Target, a ferredoxin from Oceanidesulfovibrio: MSKKRVSFSPGGCKMCEACVSLAPECFEIDQDTGMLMQKIEYVDEDLARELCAYCPEDCIEMEDVVEE

Starting antibody Fv: VH: QVQLVETGGGLVQPGGSLRLSCEASEITFSEYVMTWVRQAPGKGLEWVSLISPDGWTLLSDSLKGRFTVSRDNSKNTMNLEMNSLRAGDTAVYYCARGLGGRFSAFDVWGQGTTVTVSS VL: AIQLTQSPSSLSASVGDRVTITCQATHDKVYILNWYQQKPGKAPKLLIYDITTLHTGVPSRFSGSGFGTTFTFTISSLQPEDIATYFCHQVYNRRNIFGPGTKVEIK

Backbone model:
Amino acid sequence: MSKKRVSFSPGGCKMCEACVSLAPECFEIDQDTGMLMQKIEYVDEDLARELCAYCPEDCIEMEDVVEE
Amino acid sequence: QVQLVETGGGLVQPGGSLRLSCEASEITFSEYVMTWVRQAPGKGLEWVSLISPDGWTLLSDSLKGRFTVSRDNSKNTMNLEMNSLRAGDTAVYYCARGLGGRFSAFDVWGQGTTVTVSS
Amino acid sequence: AIQLTQSPSSLSASVGDRVTITCQATHDKVYILNWYQQKPGKAPKLLIYDITTLHTGVPSRFSGSGFGTTFTFTISSLQPEDIATYFCHQVYNRRNIFGPGTKVEIK
């Protein structure tokens, strides 16, 4: 499975927690701040596509990883 | 090998309530996203709801407030509680499982249970 | 409104014909696009997921392609057992959306 880079832009996030449910290894709610936190940015392509599809505010974007 | 069986369908009057159940034959039920999809007679597929392994739920916007999805992983079941039913809710209701735990592709489907809302 | 359209709504073709169905999205950020087959009286069956990936056990005569807003499902050589309705399926903005379906019949 190819890897994709996933970026998170917190400004529009509505805290729906979809990304935490889909990818708990990649996202969590910071207990101290109550804010969504991205832990990992390189994920399998199928997971990246689901993260983008399930985010209601387009806060998650995916891009190709260039491997040389 | 993996089977899903829906039960609980029947005839109900407008304004009534009904609870559908989906039972899985597989002990790894707790690892999968589950979904409800309905099909009105002669019509296409309409997504109803999904529920993640850890209980996070989504419902179709038009059904929010009337339907509730839940699961009991110890019994390998998912349920759909339907309230304030109306004629437009008449359909075959399918449960389905996410391929490899995905939220977006459903590879195992039950045979469906029929709900008829009629006065 | 987020919608999918399919064309044609129905078609009739001979055994051995190439059949093509188009699914059109209303926006250009389509990350998830799948195809299901539904035979009369049966539950849907997943054929293709993530635009092009054949699900395990699906015959190689089925294929999917597309990008942007337009996606194509193809049966390279129609068989009698392919009589069914075919649905595309998208996930966008946490909504699962199915196309209206394309009914395929044999002449």

The site combines helical residues (Ala18, Ser21, Leu22, Asp46, Arg49, Glu50, Cys52, Ala53, Tyr54) with loop residues (Cys16, Glu17, Cys55, Pro56, Asp58). Antibody residues are marked HC for heavy chain or LC for light chain and numbered sequentially along each; unmarked residues belong to the target. At the outset, CDR-H2 lies against Ala18 and Ser21, CDR-H3 against Leu22, Asp46, Glu50 and Tyr54, CDR-L1 against Arg49, and CDR-L3 along Ala53 to Pro56.

Every structure and every effect on binding described here comes from computation, not experiment. Each step mutates the incumbent, the best design so far, and is compared with it.

Step 1 introduces HC p.Phe103Leu, which is predicted to destabilize the complex. In CDR-H3, HC Phe103 packs against Leu22 and Tyr54 and makes backbone hydrogen bonds to Glu50 and Tyr54. The variant cannot be placed reliably on the target, so its contacts are unknown. Leucine keeps the hydrophobic character, suggesting that the ring's size or flatness matters here. The starting design remains the incumbent.

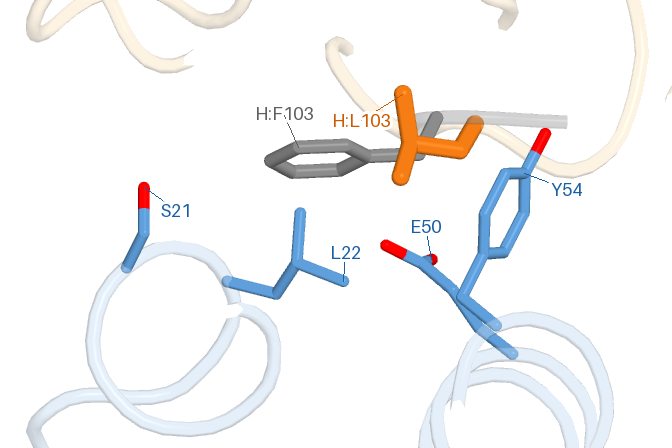
HC p.Phe103Leu beside Ser21, Leu22, Glu50 and Tyr54, with the old side chain gray, the new one orange and target residues blue. The close-ups each come from a single predicted structure, whose polar contacts are dashed; the text goes by what most predictions agree on, which may be fewer bonds.

Step 2 combines HC p.Leu50Phe, HC p.Phe103Leu and HC p.Ser104Glu, and the calculation strongly disfavors the set. In the incumbent, HC Leu50 of CDR-H2 rests on Tyr54 and HC Ser104 hydrogen-bonds to Glu50. No dependable pose emerges. A new carboxylate beside Glu50 could add repulsion to the loss of the phenyl ring, but the two added mutations cannot be told apart. None is kept.

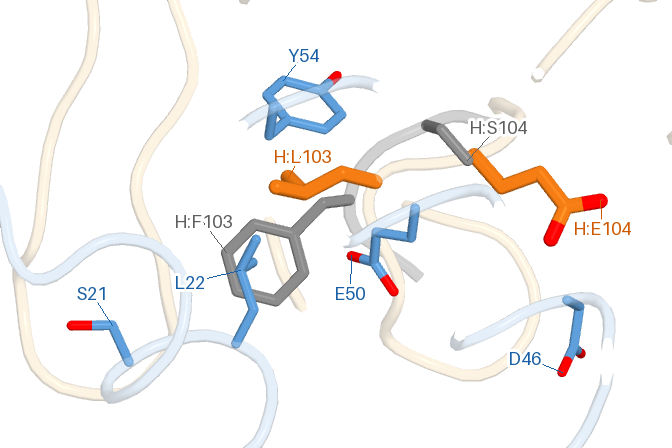
HC p.Phe103Leu and HC p.Ser104Glu with Ser21, Leu22, Asp46, Glu50 and Tyr54.

In step 3, LC p.Arg94Asn is computed to be favorable. Like the arginine, this CDR-L3 asparagine packs on Tyr54 and Pro56 and forms a main-chain hydrogen bond with Ala53. The gain appears next door, where LC Asn93 now hydrogen-bonds to the Pro56 backbone. The compact polar side chain may let the loop settle more closely. This variant becomes the incumbent.

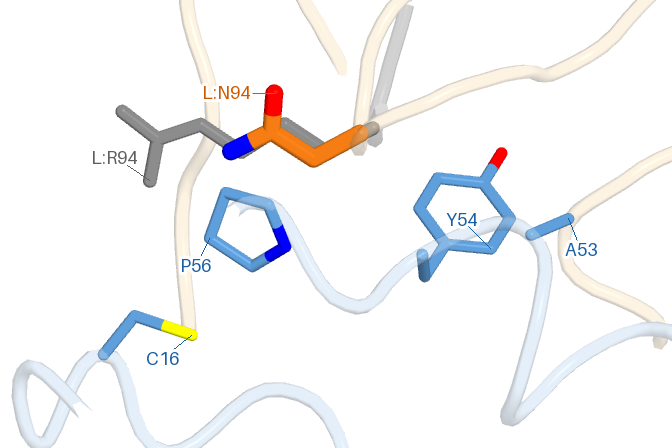
LC p.Arg94Asn with Cys16, Ala53, Tyr54 and Pro56.

Step 4 tests HC p.Ser104Asp, which is expected to hurt binding. The serine packs against Glu50 and hydrogen-bonds to it through both side chain and backbone. Aspartate loses these interactions and brings a negative charge close to that glutamate. Replacing a hydrogen-bond donor with a like charge is the probable cause, and the serine stays.

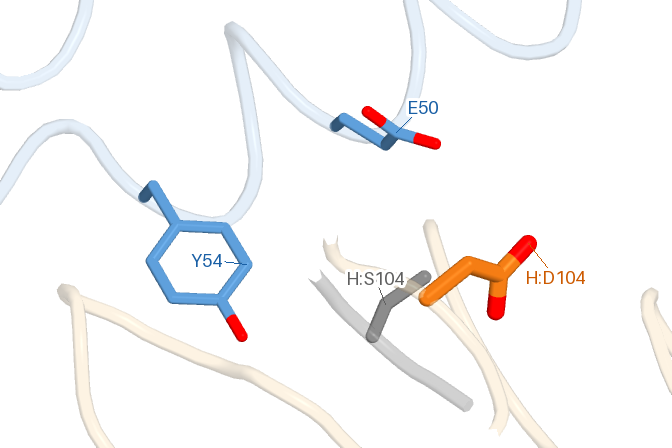
HC p.Ser104Asp with Glu50 and Tyr54.

Step 5 pairs LC p.Val30Thr with LC p.Asn93Arg, and together they are predicted to stabilize the complex. LC position 30, in CDR-L1, only grazes Arg49 with either side chain. LC Arg93 gives up the asparagine's hydrogen bond to Pro56, but keeps the packing there and the main-chain bond to Ala53, and adds a salt bridge to Asp58. That charge pair is the likelier source of the gain, although this step does not isolate it. Both mutations enter the incumbent.

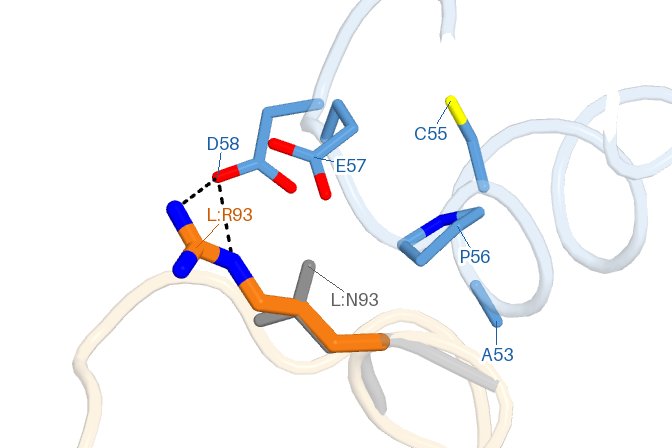
LC p.Asn93Arg with Ala53 and the loop from Cys55 to Asp58.

HC p.Phe103Tyr and LC p.Asn94Tyr make up step 6 and are computed to be highly unfavorable. By now HC Phe103 touches Ser21 as well as Leu22 and Tyr54, while LC Asn94 meets Tyr54 and Pro56. The variant's placement is too uncertain to interpret. An added hydroxyl in a largely nonpolar contact, or a bulky ring in place of asparagine, could be responsible. Both are discarded.

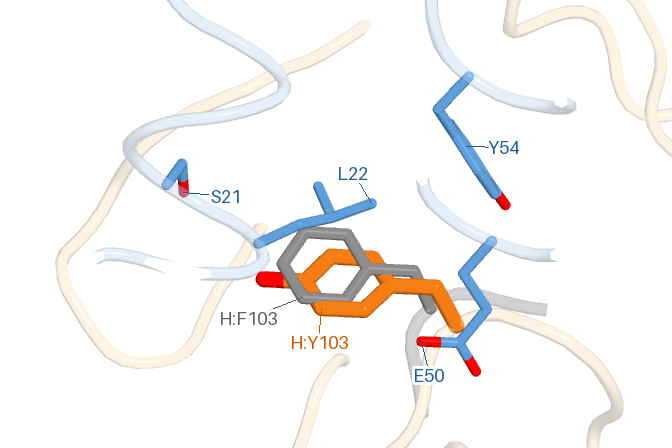
HC p.Phe103Tyr with Ser21, Leu22, Glu50 and Tyr54.

Step 7 applies HC p.Arg102Ala and LC p.Arg93Gly, a pair predicted to destabilize the complex severely. HC Arg102, in CDR-H3, packs along Asp46 and Glu50 and forms a salt bridge with Asp46; alanine scarcely reaches Glu50. LC Gly93 retains only the main-chain bond to Ala53. In addition, LC Asp50 ends up near the like-charged Asp46. Losing two salt bridges to an acidic surface plausibly explains much of the cost, and the incumbent keeps both arginines.

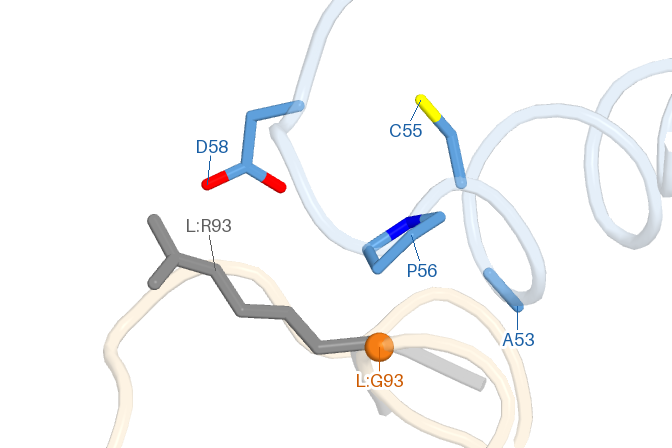
LC p.Arg93Gly with Ala53, Cys55, Pro56 and Asp58.

The mutation in step 8, LC p.Asn94Met, is strongly disfavored by the calculation. Methionine preserves the contacts with Ala53, Tyr54 and Pro56 and also reaches Cys16. Elsewhere, HC Arg102 gains a salt bridge to Glu50 and LC Ile32 meets Ala53, while HC Phe103 leaves Ser21. These contacts do not explain so large a penalty, a reminder that more contact need not mean a better design. Asparagine is retained.

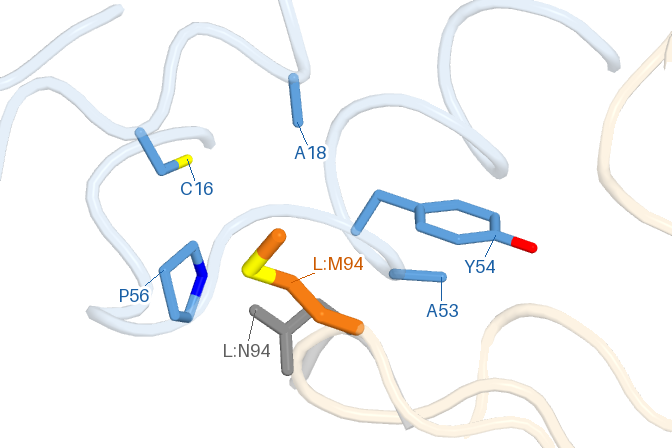
LC p.Asn94Met with Cys16, Ala18, Ala53, Tyr54 and Pro56.

Step 9 brings in LC p.Tyr92Asp and LC p.Arg93Pro, which are expected to hurt binding badly. LC Tyr92 only brushes Ala53 and Asp58, whereas LC Arg93 engages both. The model finds no trustworthy arrangement for the variant. In principle, aspartate could repel Asp58, and proline removes both the positive charge and a backbone NH while constraining the loop. The incumbent is unchanged.

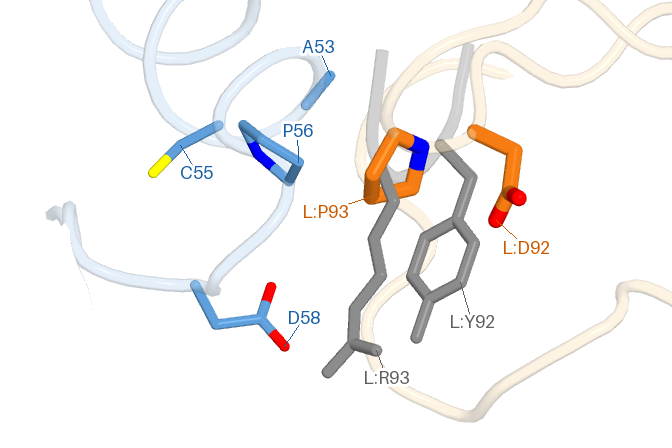
LC p.Arg93Pro and LC p.Tyr92Asp with Ala53, Cys55, Pro56 and Asp58.

In step 10, LC p.Arg93Phe is computed to be unfavorable. The main-chain bond to Ala53 survives, and the ring packs on Pro56 and Asp58, but it cannot form a salt bridge. LC Lys29 pairs with Asp58 instead, apparently without making up the loss. This single mutation supports a role for the charge at LC position 93, where arginine stays.

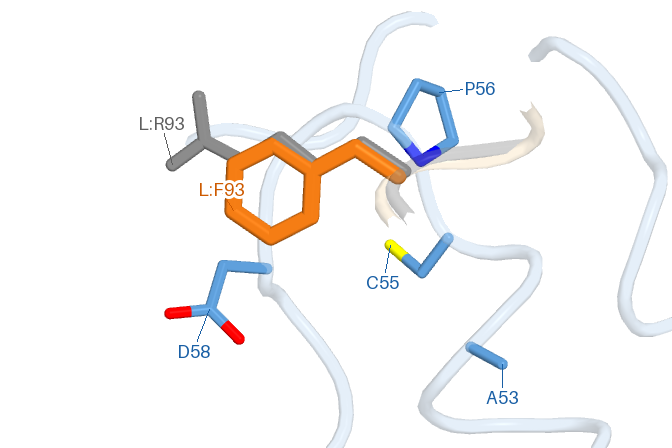
LC p.Arg93Phe with Ala53, Cys55, Pro56 and Asp58.

Step 11 makes HC p.Arg102Tyr, and the calculation disfavors it. Tyrosine still lies against Asp46 and Glu50, but the salt bridge to Asp46 is gone. Since the packing partners are the same, the result suggests that this acidic patch rewards a positive charge beyond simple coverage. The mutation is dropped.

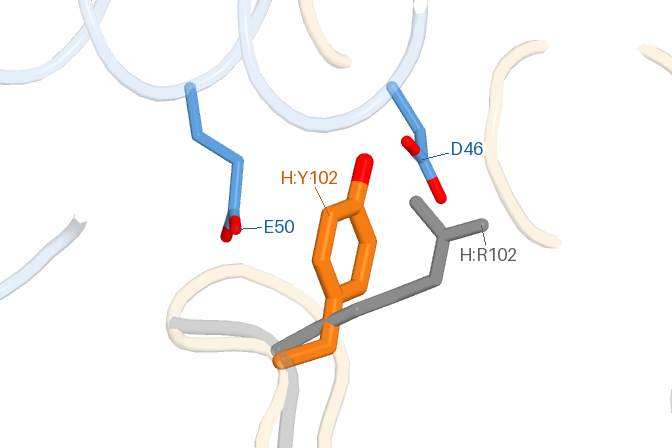
HC p.Arg102Tyr with Asp46 and Glu50.

Step 12 joins HC p.Gly101Arg, LC p.Ile32Val and LC p.Tyr92Val, with essentially no predicted effect on stability. The CDR-H3 glycine has no persistent target contact, and arginine there only skims Glu50. In CDR-L1, valine trades the isoleucine's packing on Arg49 and Glu50 for glancing contact with Arg49 and Ala53. LC Val92 remains marginal, while LC Arg93 adds a salt bridge to Glu57 and a hydrogen bond to the Pro56 backbone. Gains and losses may cancel, and the incumbent stands.

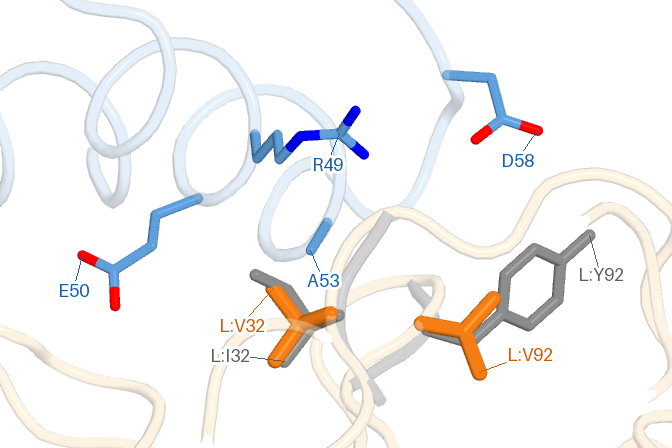
LC p.Ile32Val and LC p.Tyr92Val with Arg49, Glu50, Ala53 and Asp58.

For step 13, the mutations are HC p.Arg102Lys, HC p.Phe103Val and LC p.Asn94Val, predicted together to destabilize the complex greatly. The incumbent's residues cover Asp46, Glu50, Leu22, Tyr54 and Pro56 between them, and the variant yields no credible pose. Lysine conserves the charge, but the valines remove a ring and an amide at positions already sensitive to single mutations. The blame cannot be apportioned, and all three are set aside.

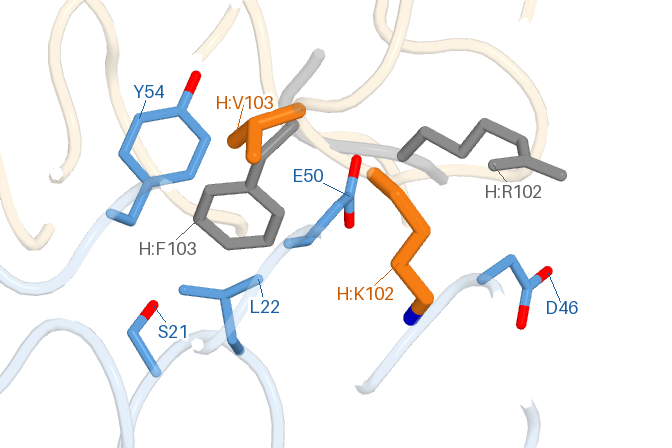
HC p.Phe103Val and HC p.Arg102Lys, overlaid on the earlier design's pose, with Ser21, Leu22, Asp46, Glu50 and Tyr54.

Step 14 couples LC p.Tyr92Trp with LC p.Arg93Gly and is expected to hurt binding. Tryptophan makes no more than the tyrosine's light contact with Ala53 and Asp58, and glycine again forfeits the Pro56 packing and Asp58 salt bridge. LC Asn94 also loses its hold on Ala53 and Tyr54, and HC Asp54 its hydrogen bond to Ser21, so the disturbance seems to spread beyond the mutated residues. Neither mutation is adopted.

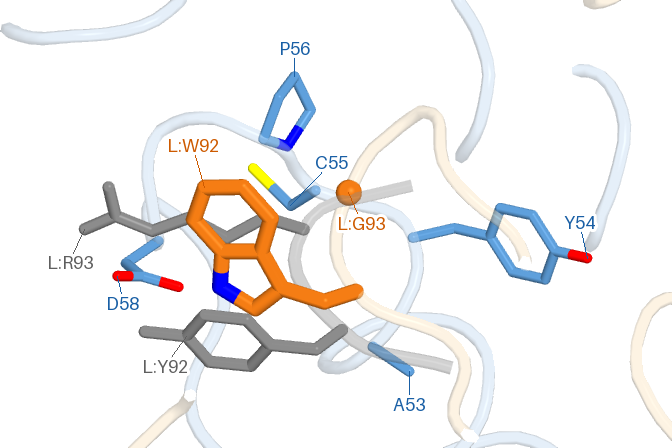
LC p.Arg93Gly and LC p.Tyr92Trp with Ala53, Tyr54, Cys55, Pro56 and Asp58.

In step 15, HC p.Arg102Phe and LC p.Tyr31Thr are computed to be very unfavorable. Phenylalanine, like tyrosine before it, covers Asp46 and Glu50 without a salt bridge. LC Tyr31 makes a backbone hydrogen bond to Arg49 and packs across Arg49, Cys52, Ala53 and Met62, whereas threonine keeps just a faint contact with Arg49. A new salt bridge from LC Asp50 to Arg49 does not appear to compensate. Both losses probably contribute, and the incumbent holds.

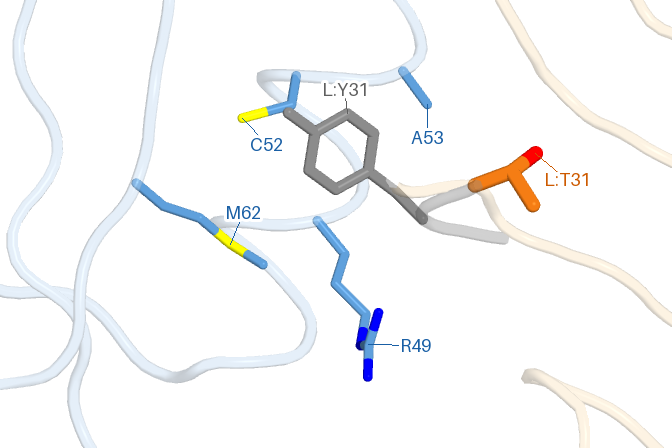
LC p.Tyr31Thr with Arg49, Cys52, Ala53 and Met62.

Step 16 combines HC p.Gly101Arg, LC p.Ile32Leu and LC p.Ile51Tyr, and the calculation favors the set. HC Arg101 again only skims Glu50. LC Leu32 sits loosely by Arg49, Glu50 and Ala53, and LC Tyr51, in CDR-L2, grazes Arg49 as the isoleucine does. LC Tyr31 loses contact with Met62. The contacts offer no clear explanation. Extra positive charge near an acidic target may help, but the same arginine is part of the neutral step 12. All three mutations are carried forward.

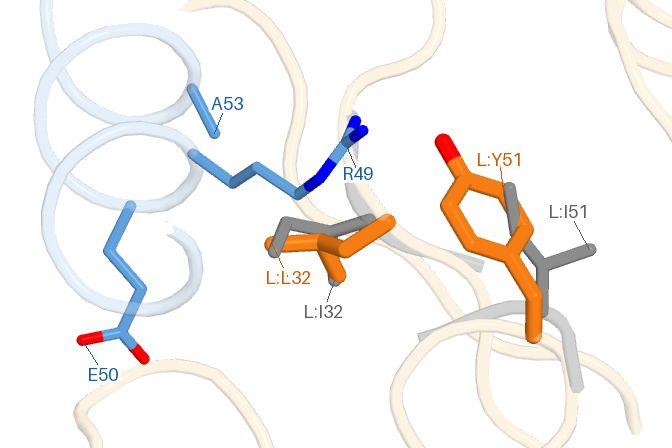
LC p.Ile32Leu and LC p.Ile51Tyr with Arg49, Glu50 and Ala53.

This incumbent is the best design overall, carrying HC p.Gly101Arg together with LC p.Val30Thr, p.Ile32Leu, p.Ile51Tyr, p.Asn93Arg and p.Arg94Asn. The calculation favors it strongly over the start, although confidence in its modelled interface is only moderate.

Final sequence: VH: QVQLVETGGGLVQPGGSLRLSCEASEITFSEYVMTWVRQAPGKGLEWVSLISPDGWTLLSDSLKGRFTVSRDNSKNTMNLEMNSLRAGDTAVYYCARGLGRRFSAFDVWGQGTTVTVSS VL: AIQLTQSPSSLSASVGDRVTITCQATHDKTYLLNWYQQKPGKAPKLLIYDYTTLHTGVPSRFSGSGFGTTFTFTISSLQPEDIATYFCHQVYRNRNIFGPGTKVEIK

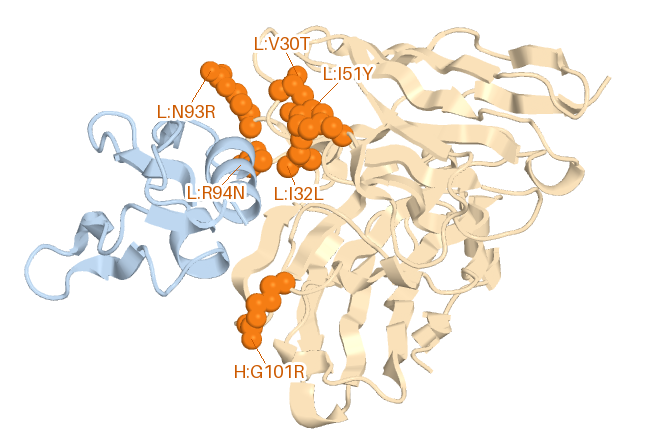
The whole final complex, with the target pale blue, the antibody pale orange and side chains that differ from the start as orange spheres.

The predictions favor a binder that surrounds Ala53 and Tyr54 and meets the flanking acids with positive charge. At the center, they favor phenylalanine at HC 103 against Leu22 and Tyr54, and compact, polar asparagine at LC 94, with the CDR-L3 backbone bonded to Ala53. On the flanks, they favor arginine at HC 102 for Asp46 and at LC 93 for Asp58, and a small hydrogen-bond donor at HC 104 for Glu50. The broad ring of LC Tyr31 also seems worth keeping, though it is never mutated alone.

Other contacts persist without being tested: HC Ser52, HC Asp54 and HC Trp56 at Ser21, and HC Leu58, LC Val91 and LC Asn96 at Tyr54. The calculations argue against placing an acid beside Glu50, exchanging either salt-bridging arginine for an uncharged residue, shrinking HC Phe103, or putting a hydrophobic side chain at LC 94. Marginal positions such as HC 101 and LC 30, 32 and 51 appear to offer the most freedom.